# Fitting an antibody to the strands of LSm8

How can one binder suit a surface where oily side chains lie among charges of both signs? This site on U6 snRNA-associated Sm-like protein LSm8, made mostly of strands, poses that problem for an antibody Fv.

Target sequence: MSTALESYIHRTVAIVTSDGRMIVGTLKGFDQAINLILDESHERVFSSSQGVEQVVLGLYIVRGDNVAVIGEIDEETDSALDLGNIRAEPLNSVVH

Starting design: VH: QVQLVQSGAEVKKPGSSVKVSCKASGYTFTSYDMHWVRQAPGQGLEWMGIILLRGSRTYYNQRFKGRVTITADESTSTAYMELSSLRSEDTAVYYCARNDFRYLTMDYWGQGTLVTVSS VL: DIVMTQTPLSLSVTPGQPASISCRSSQSFSEELDRMLRHWYLQKPGQSPQLLIYKASSRASGVPDRFSGSGSGTDFTLKISRVEAEDVGVYYCMQVSFSLYTFGQGTKLEIK

Structure prediction before any mutation:
Amino acid sequence: MSTALESYIHRTVAIVTSDGRMIVGTLKGFDQAINLILDESHERVFSSSQGVEQVVLGLYIVRGDNVAVIGEIDEETDSALDLGNIRAEPLNSVVH
Amino acid sequence: QVQLVQSGAEVKKPGSSVKVSCKASGYTFTSYDMHWVRQAPGQGLEWMGIILLRGSRTYYNQRFKGRVTITADESTSTAYMELSSLRSEDTAVYYCARNDFRYLTMDYWGQGTLVTVSS
Amino acid sequence: DIVMTQTPLSLSVTPGQPASISCRSSQSFSEELDRMLRHWYLQKPGQSPQLLIYKASSRASGVPDRFSGSGSGTDFTLKISRVEAEDVGVYYCMQVSFSLYTFGQGTKLEIK
């Protein structure tokens, strides 16, 4: 697990939180509890009626108890997305 | 103009609770997180916890062992800190401070609320 | 658990003379991240604390250029090139970690 996160250092990641937020930023560091610090981060807010809103977060800590999914963003694929035209239901809290 | 205005001084008996308020103005309340920091007389600053207003999560300094509860009311732009099971050692000035997400700094502070715990 | 140790705890300075305050963290992360997560606050007598230096070396708005910050790894320093009477108060370093926000003990600066 920690070796996989090590390979993400300085890369753009997407974090899905347990309370249903998607946070995108550059991974700057992490610890044993999977607490993360992201730089140049923003939240992507999904709506069934509007395009994806990007809310600037800047330097942002995601606590490990709030991390549900971690994924690397493919810059080519992501830059081709038209976020203003994506419609999706808001993410729900992750339930086990 | 960002302002954080705290409730007035309180005198409490040991074993009771206190709830300090911090009313924010001059910015979008839910766009910034809020810290609570205390300072006992003649002592340094002690971080108590933070409420993340963009996700309604709270994180606490474990030294308080569940005695502190931080909440917020978006409709009044007010953050609250409640400290229970008060002891004389809890006599302090309590500050709220806004988190600047760009740098993770406490960029604006309330005026402080003196809480005195005495029998 | 991070411990932030400031030295000295008290400093008495003649106006116009330099002052230097050191802060040592019990933990470091990486060179870049350490600098991003270290800040300095000043509490003037009878006032709330105010941000002085952020990201180890950047001055907050309105802070005179006689204040400077530096450091690497676990060791960080705040310097005042020429102390003035308005500089009296208690100086605190702070470290942001993944789990906690930790202040140093404070350094009281007085004028001789």

Every structure and change in binding here is a prediction, not a measurement. H: and L: mark the binder's heavy and light chains, and unprefixed residues belong to the target. Numbering is sequential along each chain. Each candidate is built on and compared with the baseline, the best design so far.

## 1. Position L:98

Problem: Before we order glutamine in place of L:Phe98, does it hurt binding?

Solution: Yes, predicted binding suffers greatly. In CDR-L3, phenylalanine lies against Gly29, Phe30, Asp31, Asn35, Leu36 and Ile37, while its backbone hydrogen-bonds to Arg63. The candidate cannot be placed reliably, but a flexible amide probably covers this patch poorly. Phenylalanine stays.

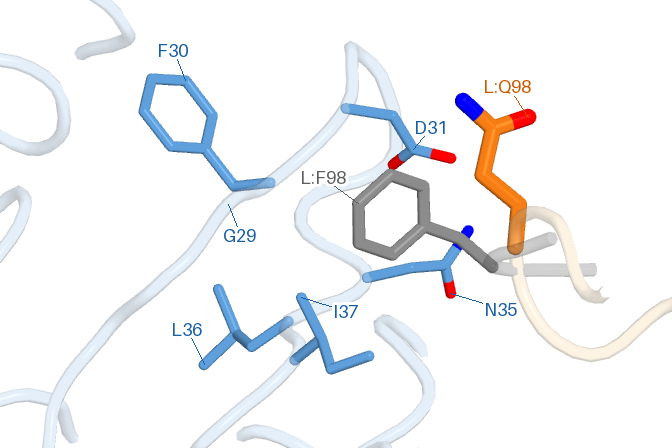
Glutamine (orange) in place of L:Phe98 (gray), overlaid on the baseline pose, with target residues including Phe30 and Ile37 (blue). Only one of the repeated predictions is pictured each time, with dashes for its possible hydrogen bonds; some don't hold up in repeat predictions, and the text doesn't count them.

## 2. Position H:57

Problem: How does lysine in place of H:Arg57 affect affinity?

Solution: There is no discernible predicted effect. This CDR-H2 arginine rests against Asn66 and hydrogen-bonds to it, whereas lysine only grazes Asp19 and Asn66. That bond seems to contribute little, and the baseline stands.

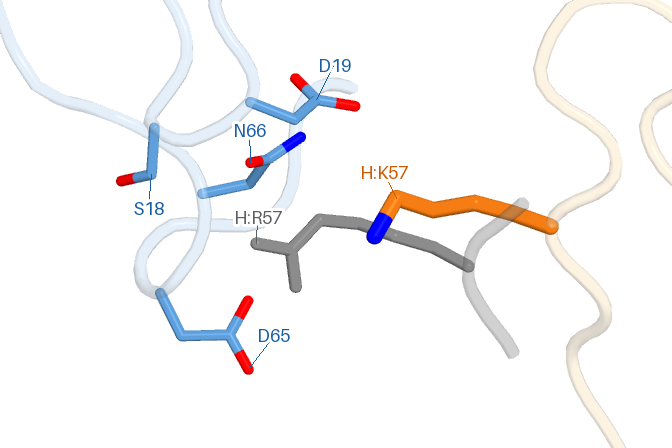
Lysine in place of H:Arg57, with Asp19, Asp65 and Asn66.

## 3. Position L:98

Problem: Good or bad for binding: tryptophan in place of L:Phe98?

Solution: Neither, by prediction. Tryptophan keeps all of phenylalanine's partners except Gly29, though L:Glu32 stops packing against Lys28. Another aromatic side chain apparently serves, with no benefit from extra bulk. Phenylalanine remains.

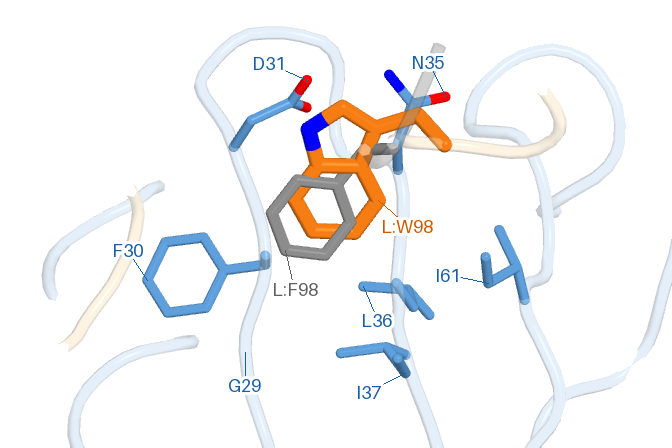
Tryptophan in place of L:Phe98, with Gly29, Phe30 and Ile37.

## 4. Position L:98

Problem: What affinity change is expected with asparagine in place of L:Phe98?

Solution: A decrease, so the baseline holds. No trustworthy pose emerges to show new contacts. Still, both amides fall short where both aromatics do well, suggesting that this patch prefers a broad hydrophobic ring.

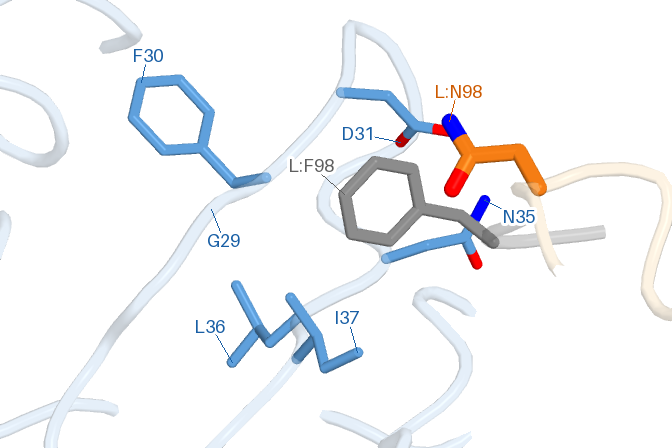
Asparagine in place of L:Phe98, overlaid on the baseline pose, with Phe30, Asn35 and Ile37.

## 5. Positions H:101 and L:99

Problem: Do proline in place of H:Phe101 and threonine in place of L:Ser99 make the association less stable?

Solution: No, the modelled association becomes far more stable. In CDR-H3, proline gives up phenylalanine's contacts with Val56 and Leu57 but keeps the backbone-to-backbone hydrogen bond with Leu59. In CDR-L3, threonine retains the backbone bond to Arg63 and adds packing against it.

Proline may stiffen its loop, and threonine's methyl group may improve the fit, but their shares cannot be separated. Both enter the baseline.

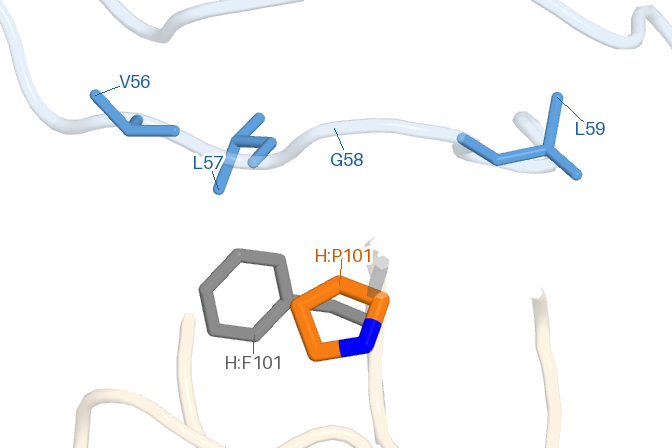
Proline in place of H:Phe101, with Val56, Leu57 and Leu59.

## 6. Positions H:55 and H:101

Problem: With serine in place of H:Gly55 and isoleucine in place of H:Pro101, is binding better or worse?

Solution: Far worse, by prediction. In the baseline, the CDR-H2 glycine brushes Asp19 and Arg21, and proline's backbone bonds to Leu59. The candidate's placement is uncertain. Glycine and proline have unusual backbone preferences, so either replacement could reshape a loop. Neither is kept.

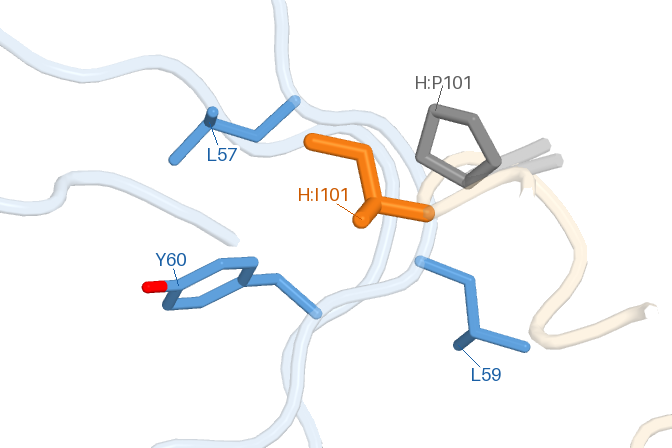
Isoleucine in place of H:Pro101, with Leu57, Leu59 and Tyr60.

## 7. Positions H:104 and L:99

Problem: Before we order threonine in place of H:Leu104 with valine in place of L:Thr99, does the pair hurt binding?

Solution: Yes, computed binding suffers badly, and the pair is dropped. No dependable pose shows why. Threonine may lack the CDR-H3 leucine's oily reach toward Leu59 and Ile61, while valine removes a hydroxyl from the residue lying against Arg63. Either could matter.

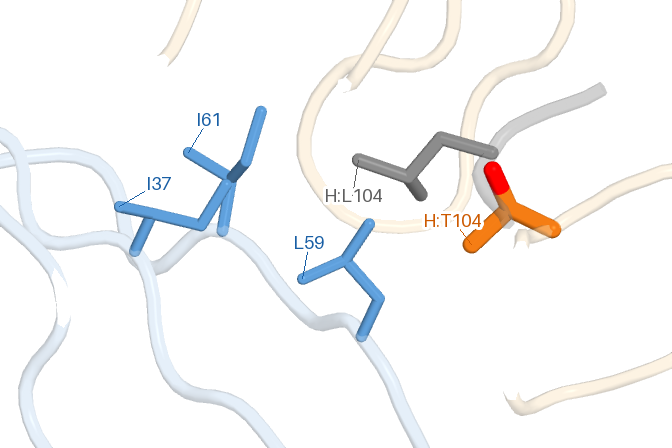
Threonine in place of H:Leu104, with Ile37, Leu59 and Ile61.

## 8. Position L:100

Problem: What effect does aspartate in place of L:Leu100 have on affinity?

Solution: Predicted affinity increases, and aspartate joins the baseline. Neither residue at this CDR-L3 position touches the target consistently, so direct contacts do not explain the gain. Elsewhere, H:Tyr59 settles against Asp65 and L:Leu37 leaves target Ile37, hinting at an indirect adjustment.

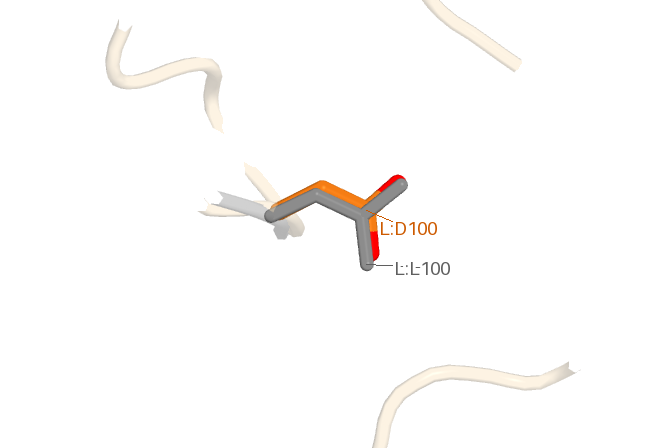
Aspartate in place of L:Leu100, with no target residue near enough to draw.

## 9. Positions H:54 and L:33

Problem: Good or bad for binding: asparagine in place of H:Arg54 with threonine in place of L:Leu33?

Solution: Very bad, by prediction. In CDR-H2, asparagine removes a positive charge near Arg21, packs against that residue, and hydrogen-bonds to it and Glu43. In CDR-L1, however, threonine scarcely reaches leucine's partners Lys28 and Ile37, and L:Glu32 loses its packing against Lys28. Those losses may outweigh the new bonds, though neither replacement is tested alone. Both are discarded.

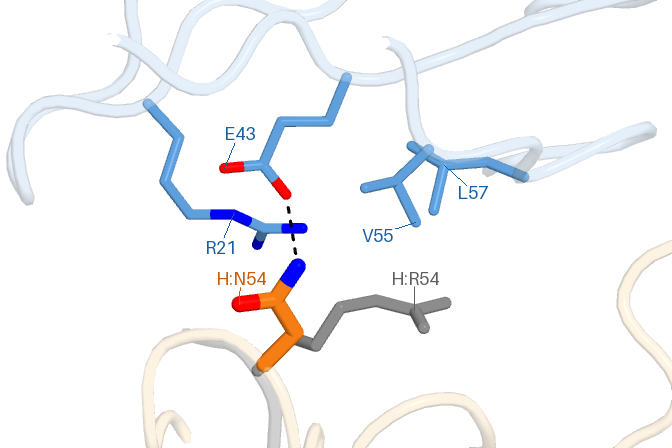
Asparagine in place of H:Arg54, with Arg21, Glu43 and Val55.

## 10. Positions H:54 and L:101

Problem: What affinity change is expected with lysine in place of H:Arg54 and glutamine in place of L:Tyr101?

Solution: A decrease. Where arginine sits near the like-charged Arg21, lysine packs against it and forms a salt bridge with Glu43. In CDR-L3, glutamine loses tyrosine's faint touch on Ile61. These contacts do not readily explain the decline. The baseline stands.

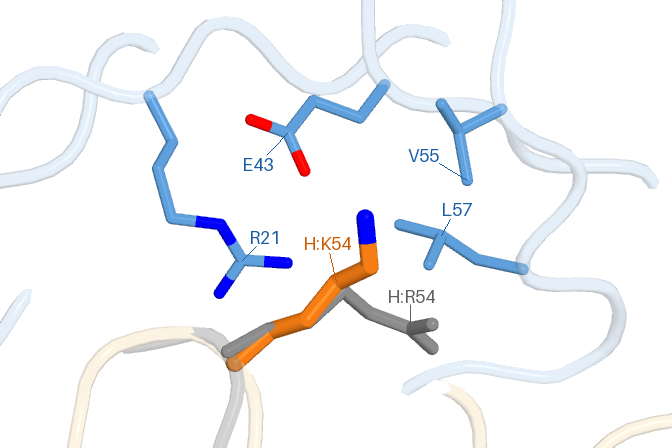
Lysine in place of H:Arg54, with Arg21, Glu43 and Val55.

## 11. Position H:52

Problem: Does glutamate in place of H:Leu52 make the association less stable?

Solution: No, the modelled association becomes more stable. This CDR-H2 leucine has no lasting target contact, whereas glutamate lies against Tyr60 and hydrogen-bonds to it. H:Arg57 also trades its bonds to Asp65 and Asn66 for a salt bridge with Asp19 and packing against Arg21, despite their like charges. H:Arg54 no longer crowds Arg21.

The new bond and this rearrangement may both contribute. Glutamate is carried forward.

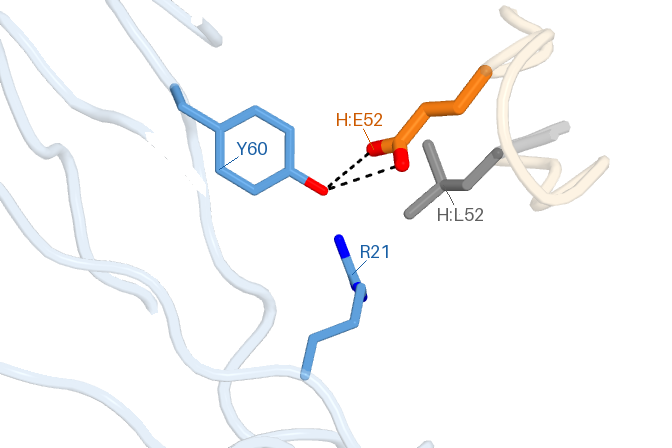
Glutamate in place of H:Leu52, with Arg21 and Tyr60.

## 12. Position H:57

Problem: On this baseline, does lysine in place of H:Arg57 leave binding better or worse?

Solution: Predicted binding is worse, so arginine stays. Lysine loses both Asp19 and Arg21 and merely skims Asn66. The same replacement is neutral in candidate 2, probably because arginine has different partners there.

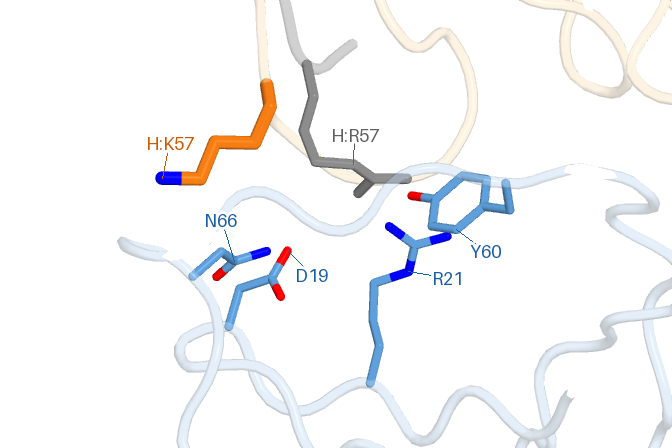
Lysine in place of H:Arg57, with Asp19, Arg21 and Asn66.

## 13. Position H:104

Problem: Before we order lysine in place of H:Leu104, does it hurt binding?

Solution: Yes, computed binding suffers. Lysine keeps leucine's contacts with Leu59 and Ile61, adds Tyr60, and hydrogen-bonds to the Leu59 backbone. Drawing a charge out of water onto this oily patch plausibly costs more than those additions repay. Leucine remains.

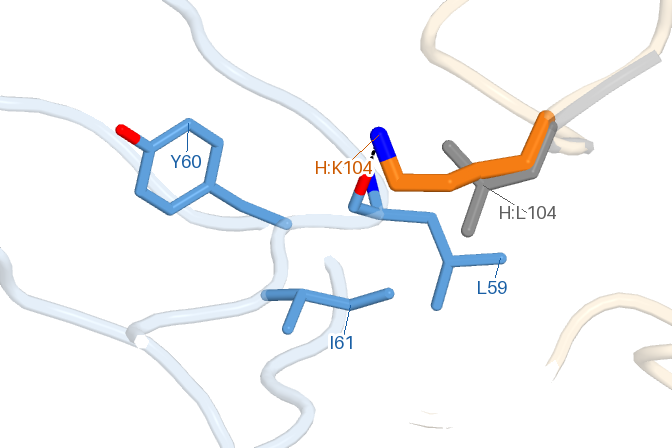
Lysine in place of H:Leu104, with Leu59, Tyr60 and Ile61.

## 14. Positions H:57 and L:96

Problem: How do lysine in place of H:Arg57 and isoleucine in place of L:Val96 affect affinity?

Solution: Predicted affinity decreases, and neither is kept. In CDR-L3, isoleucine only grazes Ile61, as valine does. Lysine preserves the Asp19 salt bridge but loses the packing against Arg21, while H:Arg54 again nears that positive charge. Together with candidate 12, this suggests that arginine offers more than a salt bridge, though isoleucine's effect is not isolated.

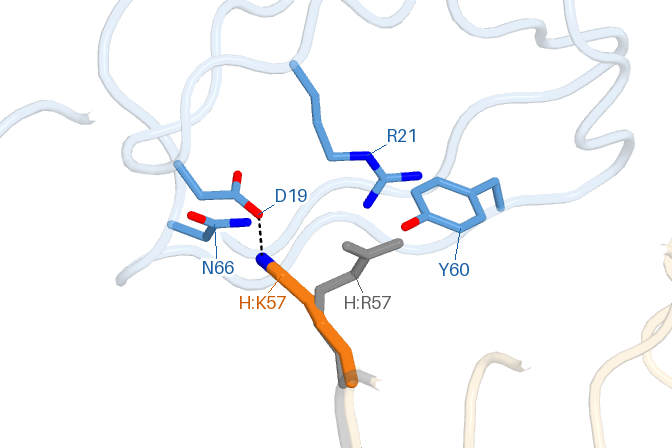
Lysine in place of H:Arg57, with Asp19, Arg21 and Tyr60.

## 15. Position L:32

Problem: Good or bad for binding: tyrosine in place of L:Glu32?

Solution: Very bad for predicted binding. This CDR-L1 glutamate forms a salt bridge with Lys28 and a hydrogen bond with His10. Tyrosine loses both, although it still rests on Lys28 and adds a hydrogen bond to Asp39. L:Met36 also loses contact with Asp39. A neutral ring apparently cannot replace the charge pairing, so glutamate stays.

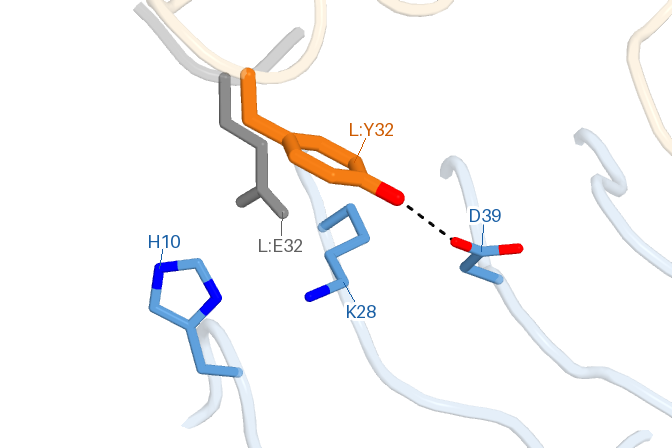
Tyrosine in place of L:Glu32, with His10, Lys28 and Asp39.

## What LSm8 wants from a binder

Candidate 11 is the best overall, with a confidently modelled interface and far better predicted binding than the start. It carries the replacements H:Glu52, H:Pro101, L:Thr99 and L:Asp100.

Final design: VH: QVQLVQSGAEVKKPGSSVKVSCKASGYTFTSYDMHWVRQAPGQGLEWMGIIELRGSRTYYNQRFKGRVTITADESTSTAYMELSSLRSEDTAVYYCARNDPRYLTMDYWGQGTLVTVSS VL: DIVMTQTPLSLSVTPGQPASISCRSSQSFSEELDRMLRHWYLQKPGQSPQLLIYKASSRASGVPDRFSGSGSGTDFTLKISRVEAEDVGVYYCMQVSFTDYTFGQGTKLEIK

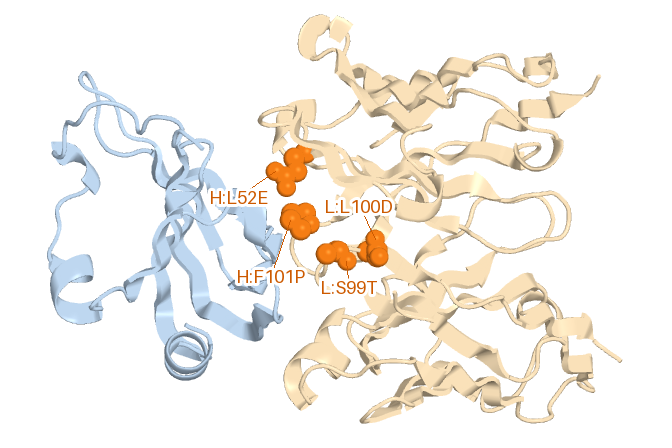
The whole final complex, with the target pale blue, the binder pale orange and side chains differing from the start as orange spheres.

On the strands, the predictions favor an aromatic ring at L:98 over Phe30 and Ile37, and leucine at H:104 against Leu59 and Ile61. Leucine at L:33 probably helps too, though it is changed only in a pair.

For polar partners, they favor glutamate at L:32 for Lys28 and His10, glutamate at H:52 for Tyr60, and, alongside it, arginine at H:57 for Asp19 and Arg21. H:Arg54 supplies a salt bridge to Glu43. H:Pro101 and L:Thr99 are favored together, with backbone bonds to Leu59 and Arg63 respectively, while L:Asp100 seems to help indirectly.

The predictions argue against amides at L:98, lysine at H:104 and tyrosine at L:32, and against lysine at H:57 once H:Glu52 is present.